Mutating a minibinder against a Mesomycoplasma transcription termination factor

The target was a transcription termination factor from Mesomycoplasma, possibly a single domain of it.

Target sequence: MEQVKDNFKSNSNENRLTYRKMIISILYQFELENLIVNSEVVNKKFKLNQQEKETISFIEKRYTFFRASIIKFLEKKETTWRSTKPLIRAILIFGTFELLYITKEIVINEFVELTKIYTLEEKENDYKFVNAILQKVSELFETTEKKKTN

Starting binder: MDAMEEIKEEFFELLEEIKEEYGEPVSDEVEELKKAFKSLFSDPFASSLFDNFDFENKSDFDYFEKISEEATKIIKKAQDLSSRLKELFKEKQ

Co-folded model of the target and the binder:
Amino acid sequence: MEQVKDNFKSNSNENRLTYRKMIISILYQFELENLIVNSEVVNKKFKLNQQEKETISFIEKRYTFFRASIIKFLEKKETTWRSTKPLIRAILIFGTFELLYITKEIVINEFVELTKIYTLEEKENDYKFVNAILQKVSELFETTEKKKTN
Amino acid sequence: MDAMEEIKEEFFELLEEIKEEYGEPVSDEVEELKKAFKSLFSDPFASSLFDNFDFENKSDFDYFEKISEEATKIIKKAQDLSSRLKELFKEKQ
């Protein structure tokens, strides 16, 4: 009975994970080179669906917005962007993008789990760091969103 | 300006590296990029938004986002310049 129910899991959850892994992989490659993600290069190298293309283009266009939003809270952790692992930078950029559109509890929980998977939980500080930063960024966005209605 | 300070330092360092490596032929484009970036933050209101992250309304947030987009464009131009020059001089070997 439980096994049959599990087999009918939402395809949107699996599609979301696949989508997130694709975006993080792409952002990671550019963070390794200390470059802003470049949609022209990405579109030549990868076969992206429409959602992935739109996400990459959106992040590319607003890269310093996402980085500045994250950097504000790195200083309280006594770290810098350059001292942050490139994979963690990619996760933070994409997590910050998703906070614009998806409920923070979902984003933070799922991106903490993604961090555990990518780091194999060998560095427990990495997923705690992602949790702390995305929580602060979400609070910033929530405050700004309330002011927007006025 | 803590949120943008590291980004600014990286940008100006990149341009100085380009100028030191390639000299006079790139000097005009490097100076144009420096001027564009400085001009973007010459408005005290722009600087204040980045320093404080204190938006009174949607218009302030939209302006912060717009300035961020323009900064991204300028930084990408500097990175593209660096990449094109590296490729050009690699081909001449």
């Amino acid at each position: 009975m439980e096994q049959v129910k599990d087999n009918f899991k939402s395809n949107s959850n699996e599609n979301r994970l696949t989508y997130r892994k694709m975006i993080i992989s792409i952002l990671y490659q550019f963070e390794l080179e200390n470059l802003i993600v470049n949609s022209e290069v990405v579109n030549k190298k990868f076969k992206l669906n429409q959602q992935e293309k739109e996400t990459i283009s959106f992040i590319e266009k607003r890269y310093t917005f996402f980085r500045a939003s994250i950097i504000k809270f790195l200083e309280k952790k006594e770290t810098t962007w350059r001292s942050t692992k490139p994979l963690i930078r990619a996760i933070l950029i994409f997590g910050t993008f998703e906070l614009l559109y998806i409920t923070k509890e979902i984003v933070i929980n799922e991106f903490v789990e993604l961090t555990k998977i990518y780091t194999l939980e060998e560095k427990e500080n990495d997923y705690k760091f992602v949790n702390a930063i995305l929580q602060k960024v979400s609070e910033l966005f929530e405050t700004t969103e309330k002011k927007k209605t006025n | 300006m803590d949120a943008m300070e590291e980004i600014k330092e990286e940008f100006f360092e990149l341009l100085e590296e380009i100028k030191e490596e390639y000299g006079e032929p790139v000097s005009d484009e490097v100076e144009e990029l420096k001027k564009a970036f400085k001009s973007l933050f010459s408005d005290p209101f722009a600087s204040s938004l980045f320093d404080n992250f204190d938006f009174e309304n949607k218009s302030d947030f939209d302006y912060f986002e717009k300035i961020s987009e323009e900064a991204t464009k300028i930084i990408k131009k500097a990175q593209d310049l660096s990449s094109r020059l590296k490729e050009l001089f690699k081909e001449k070997q």

Nothing was measured, and all structures and outcomes here came from computational prediction.

The first mutant combined D2H and I7H, and the modelled interaction was about as strong as before. Binder position 2 only grazed target E75 with either side chain. In helix 1, I7 had rested against target R67 and I71, whereas the more polar histidine met R67 and Y63. The starting binder remained the working design.

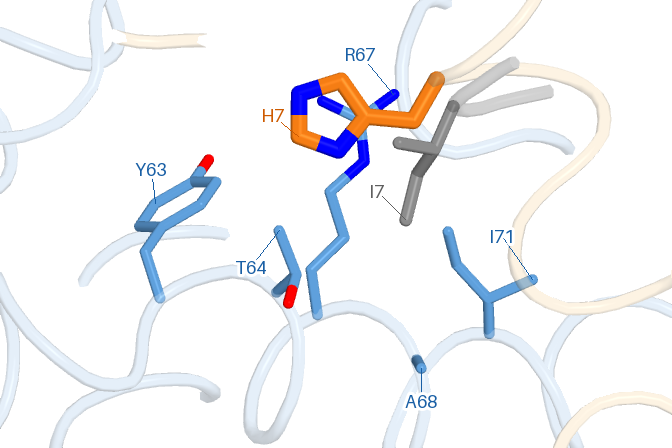
I7H near target Y63, R67 and I71, with the old side chain gray, the new one orange and target residues blue. In every panel, a dashed line is a polar contact in that particular model; some don't hold up in repeat predictions, and the text doesn't count them.

With A3P and E65L, the binder was predicted to bind more tightly. In helix 1, A3 had hardly reached the target, but proline settled against its A68, I71 and K72. In helix 4, E65 gave up a salt bridge to target R62, and leucine lay against target F65 instead. Both mutations plausibly buried more nonpolar surface, though their contributions could not be separated. This became the working design.

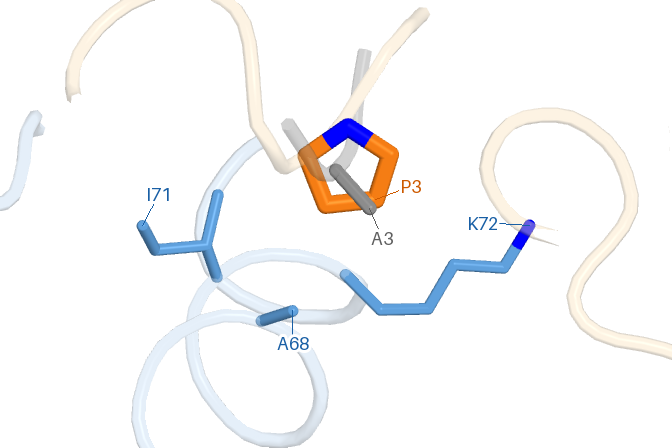
A3P beside target A68, I71 and K72.

Pairing the loop mutation E56P with the reversal L65E gave a predicted loss. Binder position 56 stayed at the fringe of target K147. The restored glutamate left target F65 and only brushed R62, while binder P3 lost target I71. This suggested that position 65 benefited from a nonpolar surface, although proline might also have strained the loop. Neither mutation was kept.

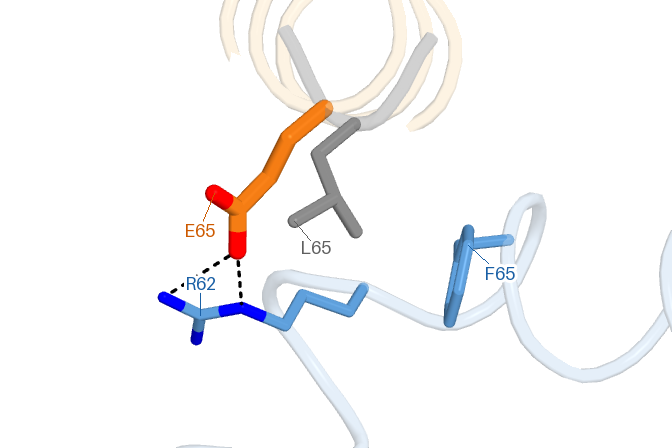
L65E with target R62 and F65.

E9S and I75F made no appreciable difference to predicted binding and were dropped. Binder E9 had only skimmed target R82, and serine made no lasting contact. In helix 4, phenylalanine leaned on target I36 as isoleucine had, so the larger hydrophobic group found no new partner.

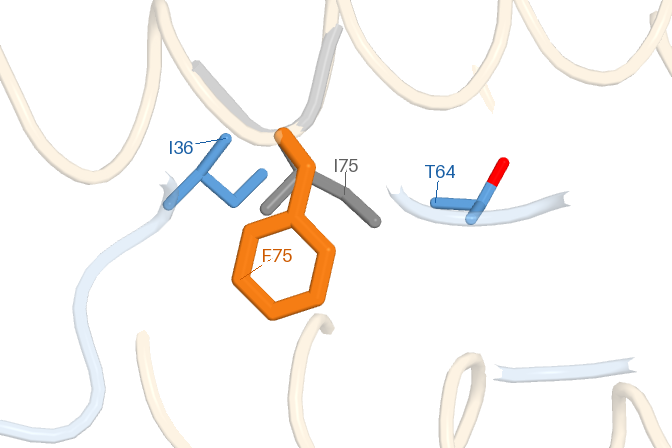
I75F near target I36 and T64.

The mutant carrying E6D and F61L also left the modelled interaction essentially unchanged. Binder E6 had hydrogen bonded to the backbone of target W81 and R82 and paired with the charge of R82. The shorter aspartate instead formed a salt bridge with target R67 and touched I71. In helix 4, leucine preserved F61's contacts with target F65 and T144. The working design stayed as it was.

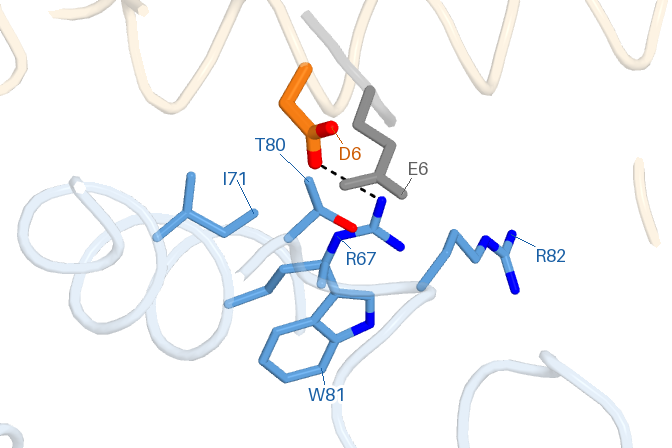
E6D among target R67, I71, W81 and R82.

T72N, in helix 4, was predicted to stabilize the complex. Threonine had touched target I36 and K61 and hydrogen bonded to T64 and to the backbone of Y63 and T64. Asparagine kept the bonds to target T64, lay against that residue and exchanged the Y63 backbone for that of E60. Its longer amide, both a donor and an acceptor, probably fitted these polar groups better. Nearby, binder L65 gained contact with target R62, while binder S68 lost a hydrogen bond to target T64. N72 joined the working design.

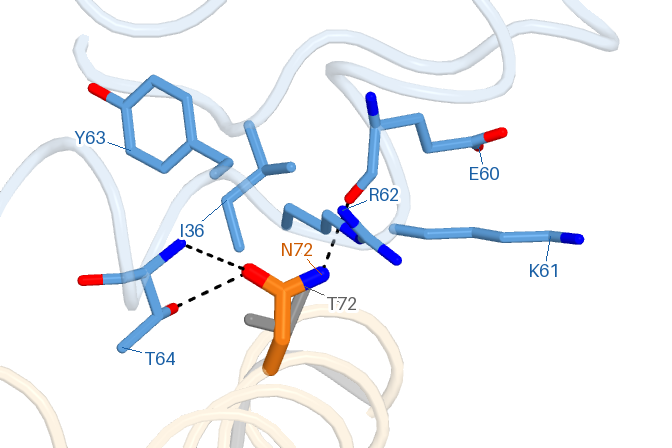
T72N with target I36, E60, K61, Y63 and T64.

F55E produced neither a predicted gain nor a loss and was set aside. This binder loop residue had touched target L140, and glutamate found no regular partner. The hydrophobic contact was apparently dispensable.

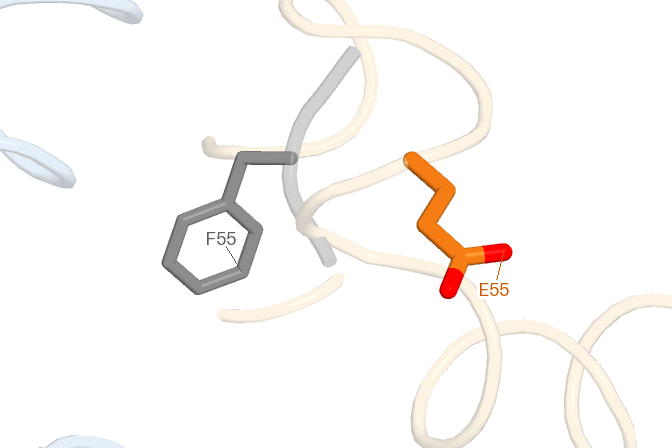
F55E, with the old binder superimposed on the new pose and no target residue near enough to draw.

When M4W and E10Y were introduced together in helix 1, the modelled interaction got weaker. Methionine had rested on target T64, which the bulky tryptophan scarcely reached. Binder E10 had formed salt bridges with target R67 and R82, whereas neutral tyrosine lay against R67 and N34 and hydrogen bonded to the N34 backbone. Binder Q79 lost its own bond to that backbone. Removing an acid from between two arginines was a likely cost, but the tryptophan could have contributed too. Both were discarded.

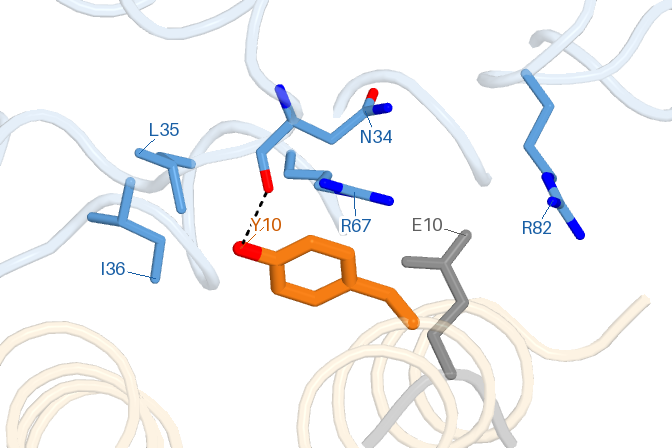
E10Y near target N34, R67 and R82.

Predicted binding held level with E69Y, in helix 4. Glutamate had made a salt bridge with target R62, while tyrosine lay along target K61. Either that exposed charge pair was worth little or the new contacts made up for it. The working design retained E69.

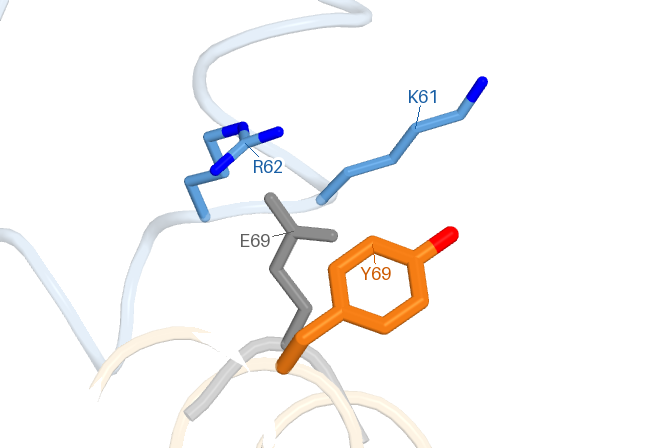
E69Y beside target K61 and R62.

The loop mutations D54E and E56K had no clear predicted effect and were not adopted. Binder D54 had paired with target K72, a salt bridge that the longer glutamate did not maintain. Binder E56 had been marginally near target K147, and lysine stayed clear of the target. Neither original contact seemed essential.

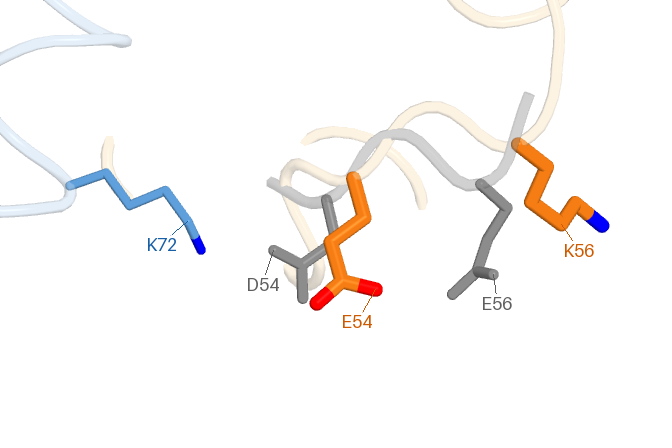
D54E and E56K with target K72.

For F53Y, in the same loop, the modelled interaction again stayed about the same. Phenylalanine had covered target A68, S69 and K72, with a hydrogen bond from its backbone to K72. Tyrosine, with its added hydroxyl, kept only the side-on contact with K72. The contacts did not explain why this reduction went unpenalized, and F53 stayed.

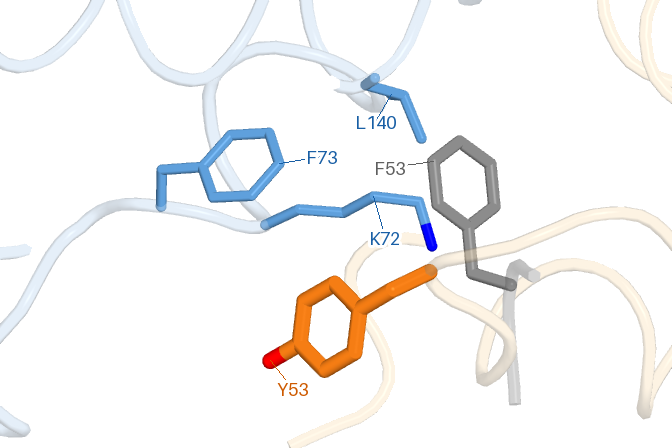
F53Y near target K72, F73 and L140, with the old binder superimposed on the new pose.

F55S was likewise neutral in the prediction and was not carried forward. The small serine let go of target L140 and came only loosely near T144 and K147. As with glutamate, the result suggested that binder position 55 did not need a hydrophobic ring.

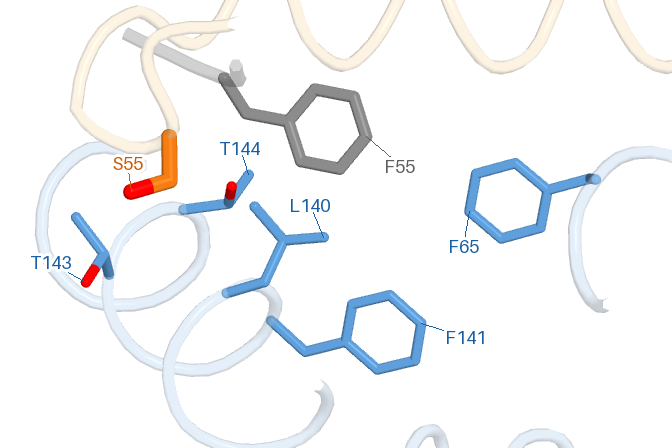
F55S near target L140, F141 and T144.

The charge reversal E6R was predicted to bind about as tightly as the working design. In that design, binder E6 only hovered near target R67, I71, T80 and W81. Arginine lay against target I71 and formed a salt bridge with E75. With both acidic and basic partners within reach, this position seemed to accept either charge. E6 was retained.

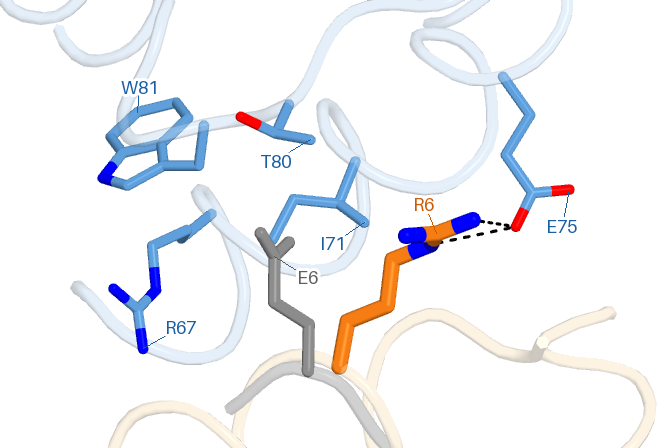
E6R among target R67, I71, E75 and W81.

E56D alone did not shift predicted binding. Shortening this binder loop residue removed only a faint approach to target K147, so little was at stake. The mutation was left out.

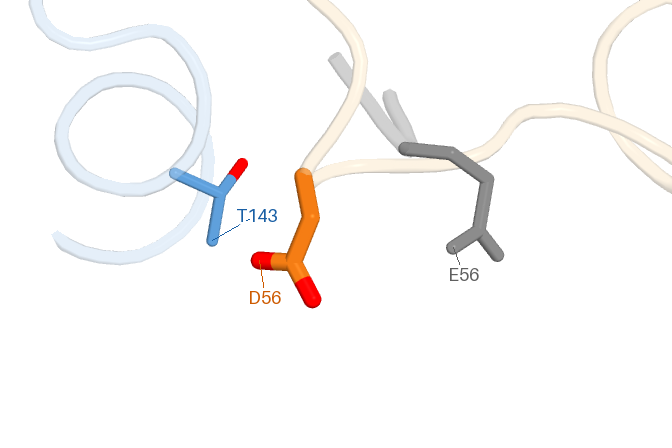
E56D with target T143.

Combining E56D with L65Y brought no predicted change either. Aspartate again made no sustained contact. Tyrosine kept leucine's contacts with target R62 and F65 and added a hydrogen bond to R62, while binder E69 and Q79 each lost an interaction. Since E56D had been neutral alone, an aromatic ring appeared to serve as well as leucine at binder position 65. The working design was unaltered.

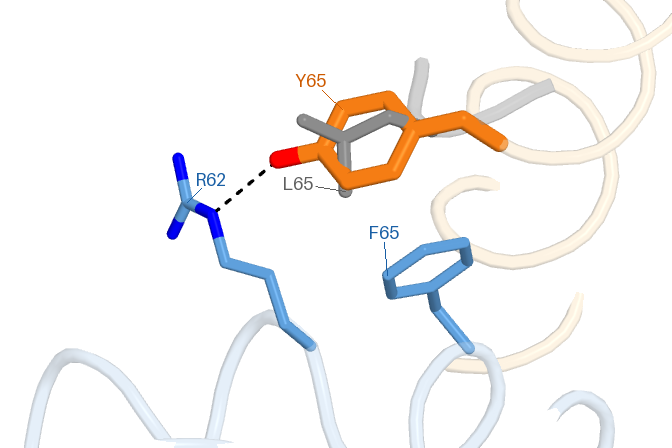
L65Y against target R62 and F65.

F53M together with L88K gave a predicted gain. Methionine preserved the loop's contacts with target A68, S69 and K72, including the backbone hydrogen bond, and binder M4 moved from target T64 to A68 and I71. Position 88, in helix 4, had no consistent contact as leucine or lysine. Flexible methionine may have fitted more snugly, or lysine may have suited the binder's own helix, but the contacts did not settle the matter. Both mutations were kept.

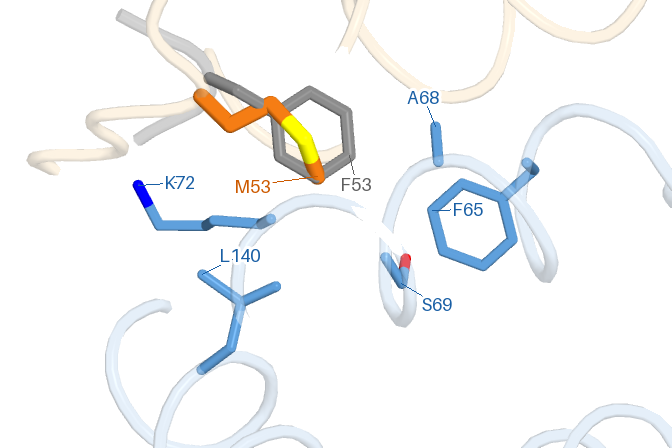
F53M near target A68, S69 and K72.

This mutant was the best design overall, carrying A3P, E65L, T72N, F53M and L88K. It was predicted to bind far more tightly than the starting binder, with a confidently modelled interface.

Final binder: MDPMEEIKEEFFELLEEIKEEYGEPVSDEVEELKKAFKSLFSDPFASSLFDNMDFENKSDFDYFLKISEEANKIIKKAQDLSSRLKEKFKEKQ

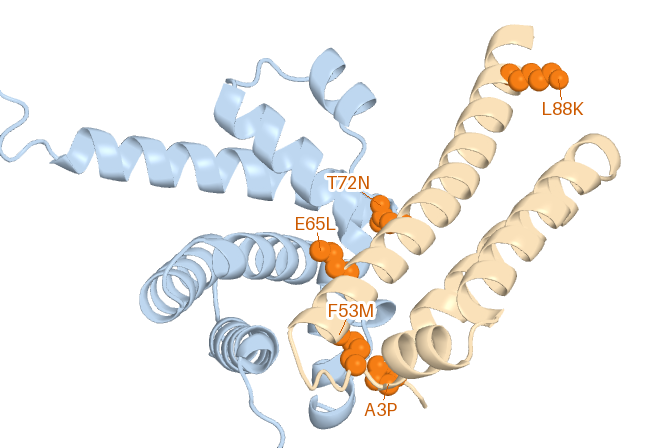
The final complex, with the target pale blue, the binder pale orange and the side chains that differ from the start as orange spheres.

The predictions favored nonpolar cover for the target helix running from F65 to K72. Binder P3, M4, I7 and M53 shared the patch around target A68 and I71, while binder F61, F64, L65 and S68 surrounded target F65. Leucine or tyrosine suited binder position 65, and glutamate appeared only in designs with weaker predicted binding.

Among polar contacts, the clearest preference was for asparagine at binder position 72, bonding to target T64 and the nearby backbone. An acid at binder position 10, facing target R67 and R82, also looked worth keeping. Binder I75 against target I36, binder K76 paired with target E60, and binder Q79 on the backbone of target N34 and I36 completed this side, though K76 and Q79 were never varied. Swaps at binder positions 6, 54, 55 and 69 offered no predicted advantage. The combinations to avoid, according to the predictions, were tryptophan at 4 with tyrosine at 10, and proline at 56 with glutamate at 65.